Sequence variation in a minibinder against a Bacillota PRC-barrel protein

The target is a PRC-barrel domain-containing protein from Bacillota.

Target sequence: MIKASDLRQREIINIADGKRLGFINDLDIDVEEGRIRAIIVPAPVKIFSVFGKGGDYVIPWEKIKKIGSDVILIELSEFTEPKKGI

Starting binder sequence: NPPEDDPNALRIRALVKPENADALLDMLARVAKLLGYDFYPRIEDVDGEAVISFFIDEDVAFELIKGPDNRYAFIFRDEDGKELAREEFRLN

Structure prediction before any mutation:
């Protein structure tokens, strides 16, 4: 059984860099297996940040570390776009 | 025109074998009619799977229940848990 509404209301936080990625916009569902494959979080759009933007964050279901009451914790080091300490 | 431009809408990408795509589309069309949504699915073939994309409002929840004999139920509820629509279907 999949209940998608509970996931949409939680903010996605990447614990690898502390980034707040936003909220789920898309879900990939494997209907025949009755399971979620991935959650999709839109990348923030900023005036000067669009040049290197690759699109949405695609987070495999297996990368979720914890689902809390207000947040979903994931760990994705390859999605880190650090503001270098510059 | 569709809710895909609404930042609060949730897009579902439902993956099935190509042979099951028509059954899933027919079920989703019936759900959309019951919920009063315009049904504008996008259908893609990705790595031998059919991907059927559709949108639901932020205040609508859905449940997918896999039963015996390849029978399934999609159930749609409001924020209070009240059932808005239910469609049962079978896949191959």
């Amino acid at each position: 059984m999949i209940k998608a509404s509970d996931l949409r209301q939680r903010e996605i936080i990447n614990i690898a860099d502390g980034k707040r990625l936003g909220f789920i916009n898309d879900l990939d569902i494997d209907v025949e297996e009755g399971r979620i494959r991935a959650i999709i979080v839109p990348a923030p759009v900023k005036i000067f940040s669009v040049f290197g933007k690759g699109g949405d964050y695609v987070i495999p279901w297996e990368k979720i570390k914890k689902i809390g009451s207000d947040v979903i914790l994931i760990e994705l080091s390859e999605f880190t776009e650090p503001k270098k300490g510059i | 025109n569709p809710p895909e431009d609404d930042p609060n809408a949730l897009r579902i990408r439902a993956l099935v074998k190509p042979e099951n795509a028509d059954a899933l589309l027919d079920m989703l069309a019936r759900v959309a009619k019951l919920l009063g949504y315009d049904f504008y699915p996008r259908i893609e073939d990705v790595d031998g799977e059919a991907v059927i994309s559709f949108f639901i409002d932020e205040d609508v929840a859905f449940e997918l229940i896999k039963g015996p004999d390849n029978r399934y139920a999609f159930i749609f509820r409001d924020e209070d848990g009240k059932e808005l629509a239910r469609e049962e279907f079978r896949l191959n």

All structures and outcomes described here are computed rather than measured, and real binding may differ.

The first trial applies L64->K to the starting design, which serves as the initial baseline. In binder strand 4, L64 rests against target I2 and V31 and shares a backbone hydrogen bond with I2. The variant is predicted to be neither a stronger nor a weaker binder, and the baseline stays. The lysine finds no lasting partner, while binder D59 gains hydrogen bonds to target A4 and S5, which may offset the loss.

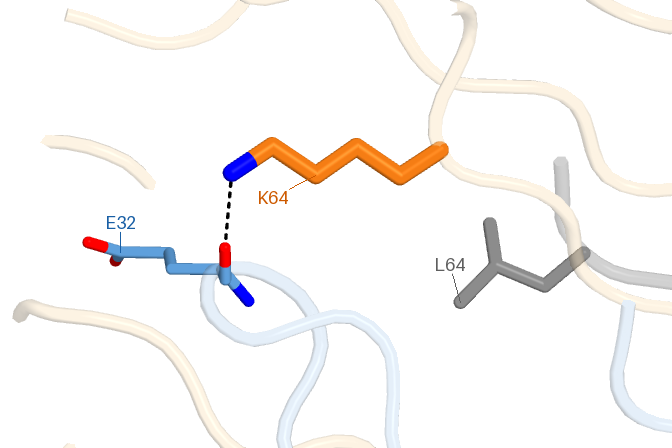
L64->K near target E32, with the old binder overlaid on the new pose, the old side chain gray, the new one orange and target residues blue. In every panel, a dashed line is a polar contact in that particular model; the description keeps to bonds found in a majority of the models.

The second trial, L10->F, alters a strand 1 leucine that touches target R8 and I24 through L27. With this mutation, predicted binding holds steady, and leucine is retained. The phenylalanine reaches target A4 but leaves D26, suggesting that a larger hydrophobic group fits here without adding much.

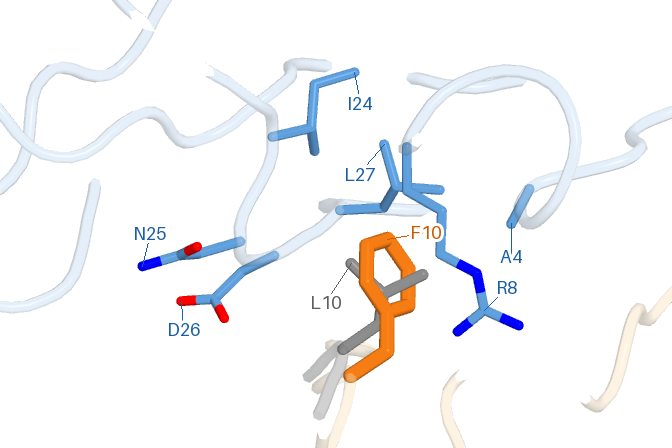
L10->F with target A4, R8, I24, N25, D26 and L27.

The third trial combines E49->M + L64->V. E49, in strand 3, forms a salt bridge with target R37, and L64 contacts target I2 and V31. Upon these mutations, the complex is expected to form less readily, and neither is kept. M49 only grazes target E32, and V64 lies against target G34. Since position 64 tolerates lysine, the lost salt bridge is a plausible cause, although neither mutation is tested alone.

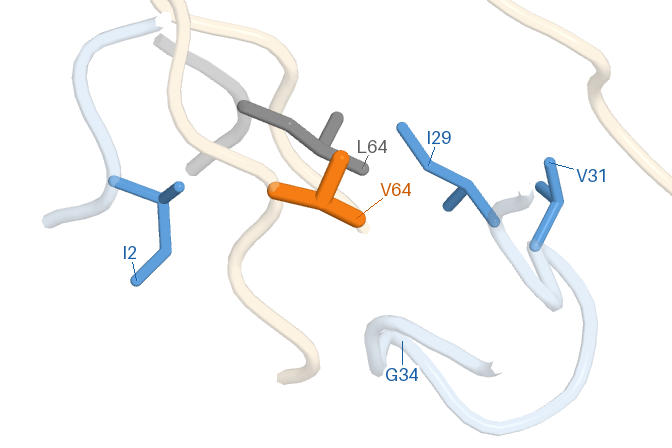
L64->V with target I2, I29, V31 and G34.

The fourth trial, F39->L, changes a binder loop residue with no persistent target contact. Built from the baseline, this variant is predicted to be the stronger binder and becomes the new baseline. L39 also stays off the target. Elsewhere, binder A14 now meets target I29, and binder L15 loses contact with target D28. The effect may be indirect, as these contacts do not clearly explain it.

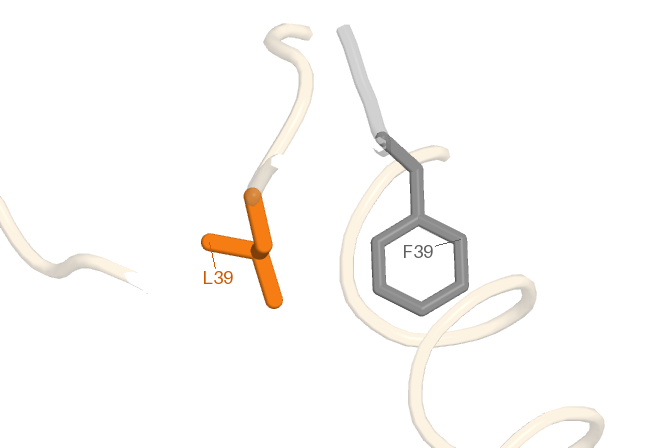
F39->L, with the old binder overlaid on the new pose and no target residue near enough to draw.

The fifth trial pairs L15->K + F89->W. In strand 1, L15 makes backbone hydrogen bonds with target I29 and V31 and leans on target D30 and R37. F89, in strand 6, touches target V31. With both mutations, modelled binding weakens, and the baseline stands. K15 keeps the backbone bonds but puts a positive charge near target R37, while W89 makes no stable contact. Either repulsion or lost hydrophobic packing could be responsible.

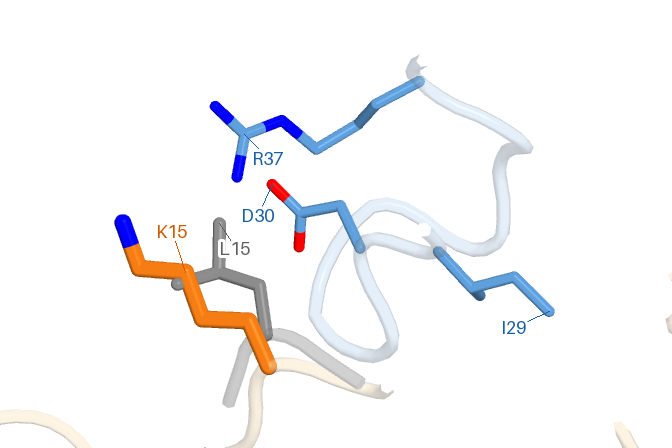
L15->K with target I29, D30 and R37.

The sixth trial, L15->E, changes only the leucine beside target D30 and R37. The complex is predicted to form less readily, so leucine stays. E15 gains a salt bridge with target R37 but loses the backbone bond to target V31 and the leucine's packing. A complementary charge apparently cannot replace a nonpolar side chain that helps seat this end of the strand.

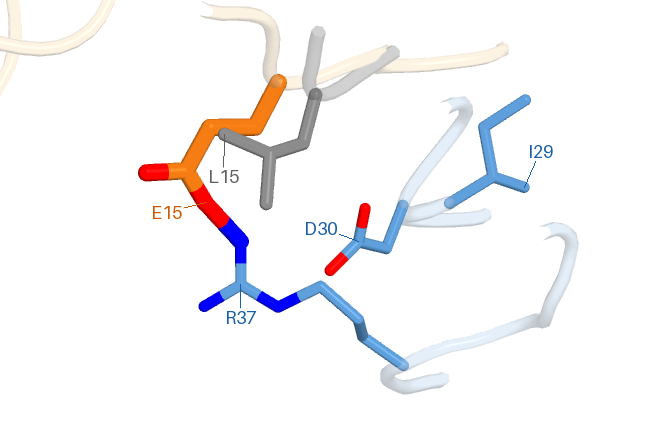
L15->E with target I29, D30 and R37.

The seventh trial makes R13->Y + A14->V in strand 1. R13 pairs through its backbone with target L27 and I29 and forms a salt bridge with target D28, while A14 touches target I29. The variant is predicted to be a far weaker binder and is set aside. It cannot be placed reliably on the target, so its contacts are unknown. Bulky or branched groups may disturb the strand pairing, but the two effects cannot be separated.

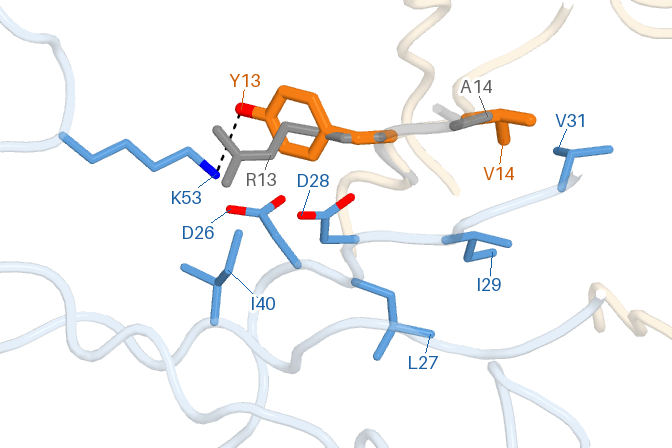
R13->Y + A14->V with target D26, L27, D28, I29, V31, I40 and K53.

The eighth trial, D57->N, concerns a binder loop residue linked to target R8 by a backbone hydrogen bond. With this mutation, computed binding is essentially unchanged, and the baseline remains. Asparagine preserves the bond, which probably depends little on the charge of the side chain.

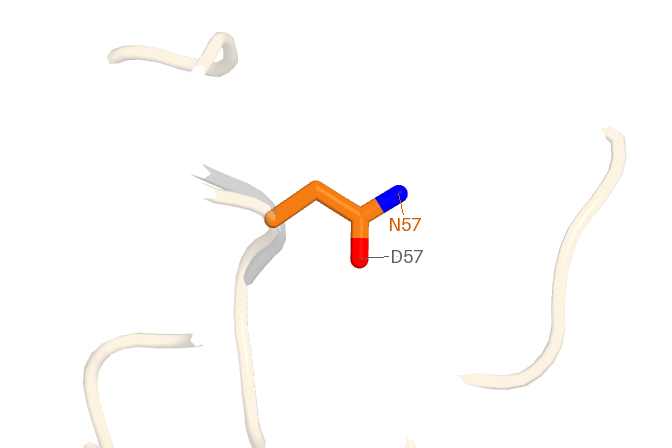
D57->N, with no target residue near enough to draw.

The ninth trial, V51->I, enlarges a strand 3 residue that has no regular partner on the target. The complex is expected to form about as readily, and valine is retained. Isoleucine likewise makes no consistent contact, so its extra carbon seems to offer the interface nothing.

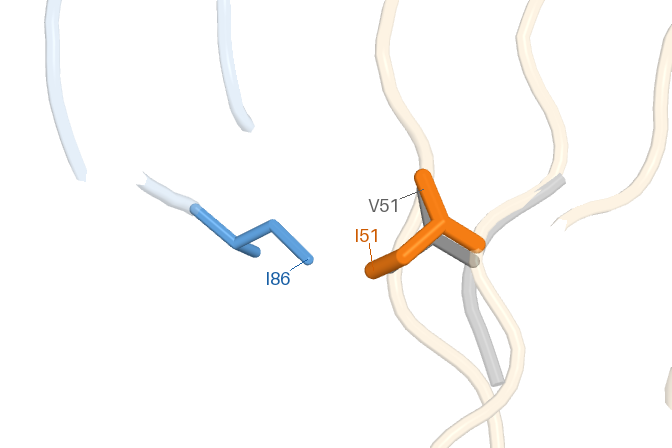
V51->I with target I86.

The tenth trial, R13->L, replaces the arginine that lies against target D28 and pairs with its charge. Relative to the baseline, the variant is predicted to be a much weaker binder and is not kept. L13 retains the backbone bonds and still touches D28, but the salt bridge disappears, as does the backbone bond between binder L64 and target I2. A nonpolar group probably suits this acidic patch poorly, covering a carboxylate without offering it a partner.

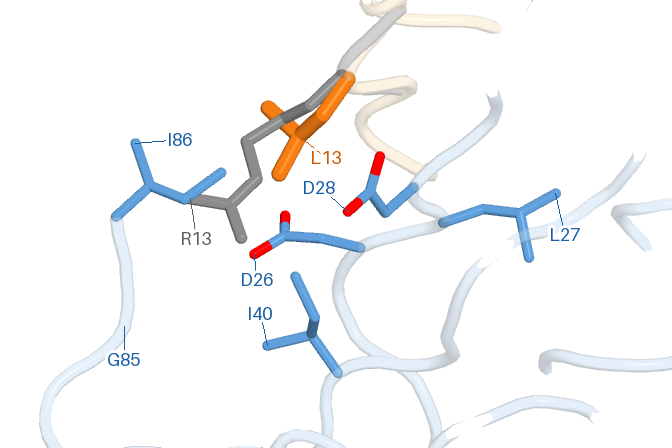
R13->L with target D26, L27, D28, I40, G85 and I86.

The eleventh trial joins R13->N + E63->A, replacing that same partner of target D28 and a strand 4 glutamate that touches target K3. With these mutations, predicted binding improves, and both join F39->L in the baseline. N13 keeps the strand pairing and hydrogen bonds to target D26 and D28, while A63 meets target M1. Binder P7 and A9 take over from N8 in bonding to target R8, and binder L24 reaches target V31. Position 13 thus seems to need polar bonding more than positive charge, though the gain cannot be assigned to either mutation alone.

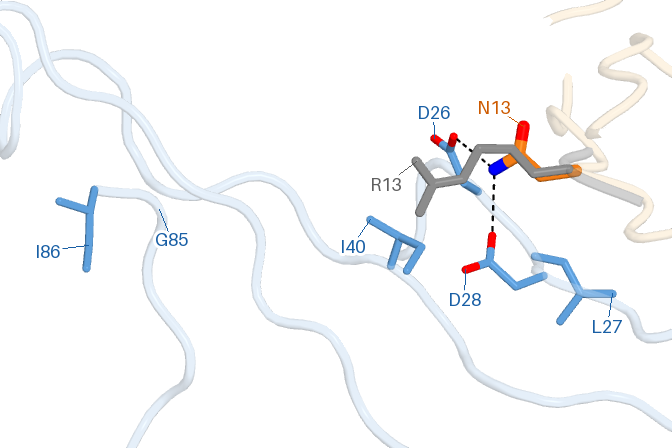
R13->N with target D26, L27, D28, I40, G85 and I86.

The twelfth trial makes A61->S + K66->M in strand 4, where A61 touches target K3 and K66 donates a hydrogen bond to the backbone of target E32. The complex is predicted to form far less readily, and both mutations are dropped. S61 only brushes target K3 and S5, and M66 exchanges the hydrogen bond for packing against target E33 and G34. Binder I56 and E58 also lose hold of target A4 and S5, respectively. Losses at both ends of the strand may contribute, but neither mutation is isolated.

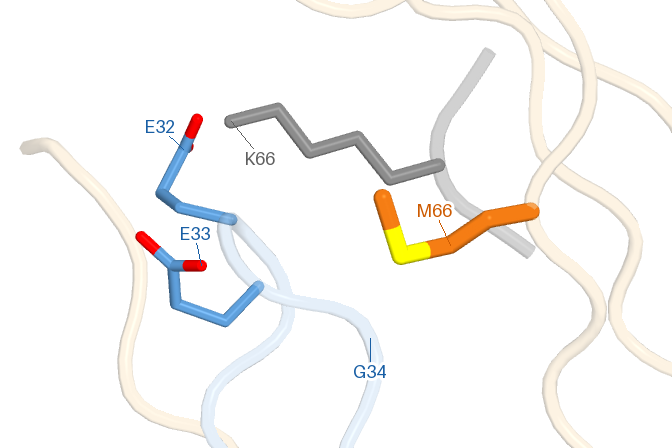
K66->M with target E32, E33 and G34.

The thirteenth trial, L24->F, alters a helix 1 residue resting on target V31. The variant is modelled as neither stronger nor weaker than the baseline, which stands. F24 still meets V31, although contacts lapse between binder I12 and target L27 and between binder I75 and target M1. Either hydrophobic side chain appears adequate beside the valine.

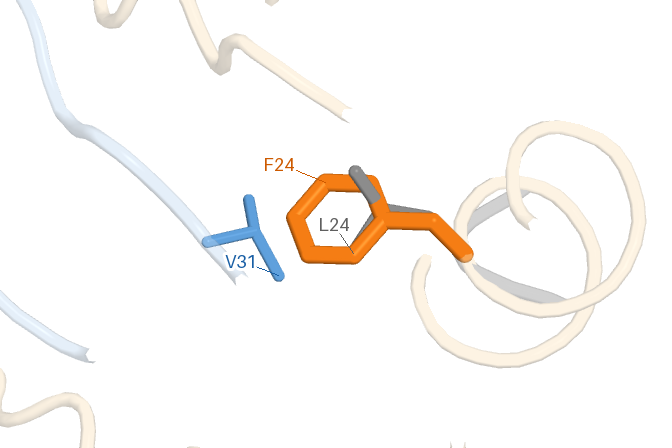
L24->F with target V31.

The fourteenth trial, N8->D, changes a binder loop residue that now only skims target R8. With this mutation, expected binding holds steady, and asparagine stays. The aspartate is just as marginal a contact, so the opposite charges probably engage too loosely to matter.

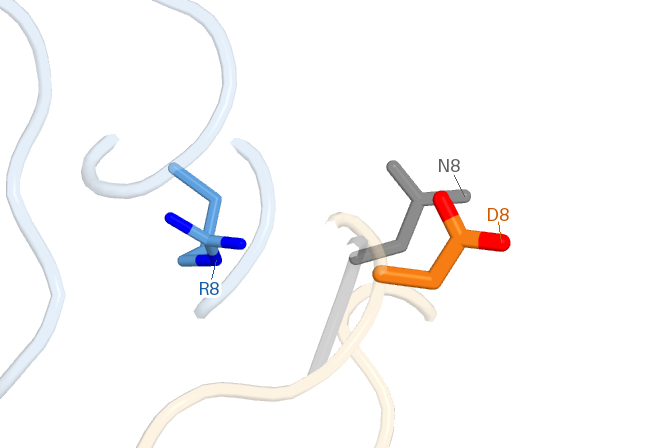
N8->D with target R8.

The fifteenth trial, R77->F, replaces a strand 5 arginine lying against target M1. The modelled complex forms about as readily, and the mutation is not carried forward. F77 also touches M1, while binder A63 and I75 cease to. The ring may simply redistribute the packing around this methionine.

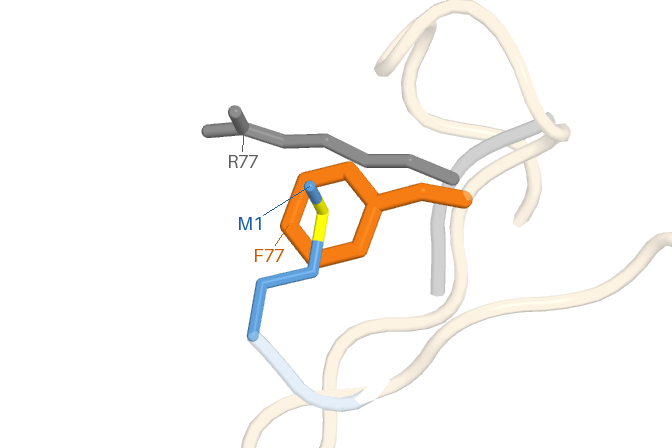
R77->F with target M1.

The sixteenth trial, I12->Y, changes a strand 1 residue nestled against target L27 and I29. Built from the baseline, the variant is predicted to be by far the weaker binder and is rejected. No dependable arrangement of the complex emerges. A reasonable inference is that tyrosine, with its long ring and polar hydroxyl, does not fit this aliphatic site.

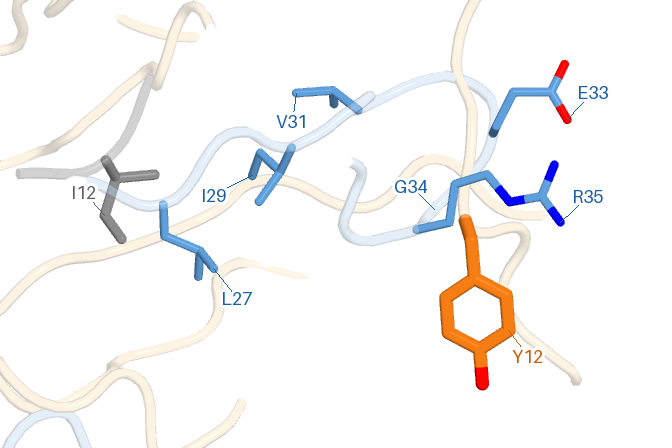
I12->Y overlaid on the earlier design's pose, with target L27, I29, V31, E33, G34 and R35.

The best design overall is that of the eleventh trial. It carries R13->N + F39->L + E63->A, has a confidently modelled interface, and is predicted to bind far better than the starting design.

Final binder sequence: NPPEDDPNALRINALVKPENADALLDMLARVAKLLGYDLYPRIEDVDGEAVISFFIDEDVAFALIKGPDNRYAFIFRDEDGKELAREEFRLN

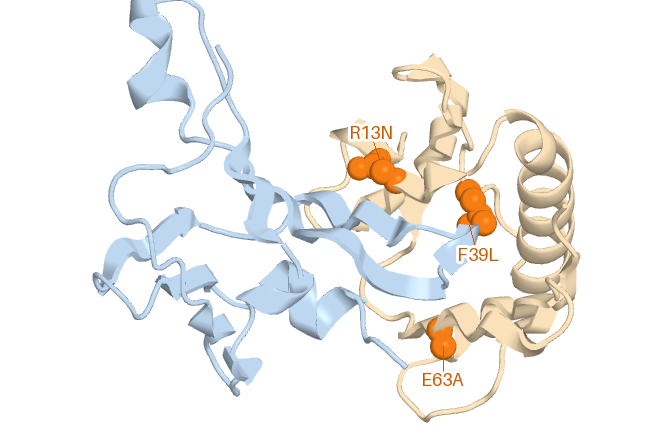
The whole final complex, with the target pale blue, the binder pale orange and the side chains that differ from the start as orange spheres.

Taken together, the predictions favor a binder whose strand 1 pairs with target N25 through V31, using the backbone at binder positions 11, 13 and 15. The side chains along this strand match the target's alternating chemistry. Binder R11 and N13 supply polar partners for target D26 and D28, while binder I12 and A14 cover the hydrophobic surface of target L27 and I29. Position 10 accepts leucine or phenylalanine, and position 15 does best with leucine among the residues tried.

Around this strand, the favored design surrounds target V31 with hydrophobic binder residues V16, L24, L64 and F89, and hydrogen bonds to target E32 through K17, N20, K66 and Y72. Binder E58, V60 and F62 pair with the backbone near the target's N terminus. Leucine is preferred to phenylalanine at binder position 39, away from the interface, and alanine at 63 is supported only together with N13.

The predictions argue against tyrosine at binder position 12, leucine at 13 and glutamate at 15. Less certainly, because the evidence comes from paired mutations, they also discourage lysine at 15 and methionine in place of E49 or K66. Above all, they favor intact strand pairing, with polar side chains facing the target's D26 and D28 and compact nonpolar ones facing its L27 and I29.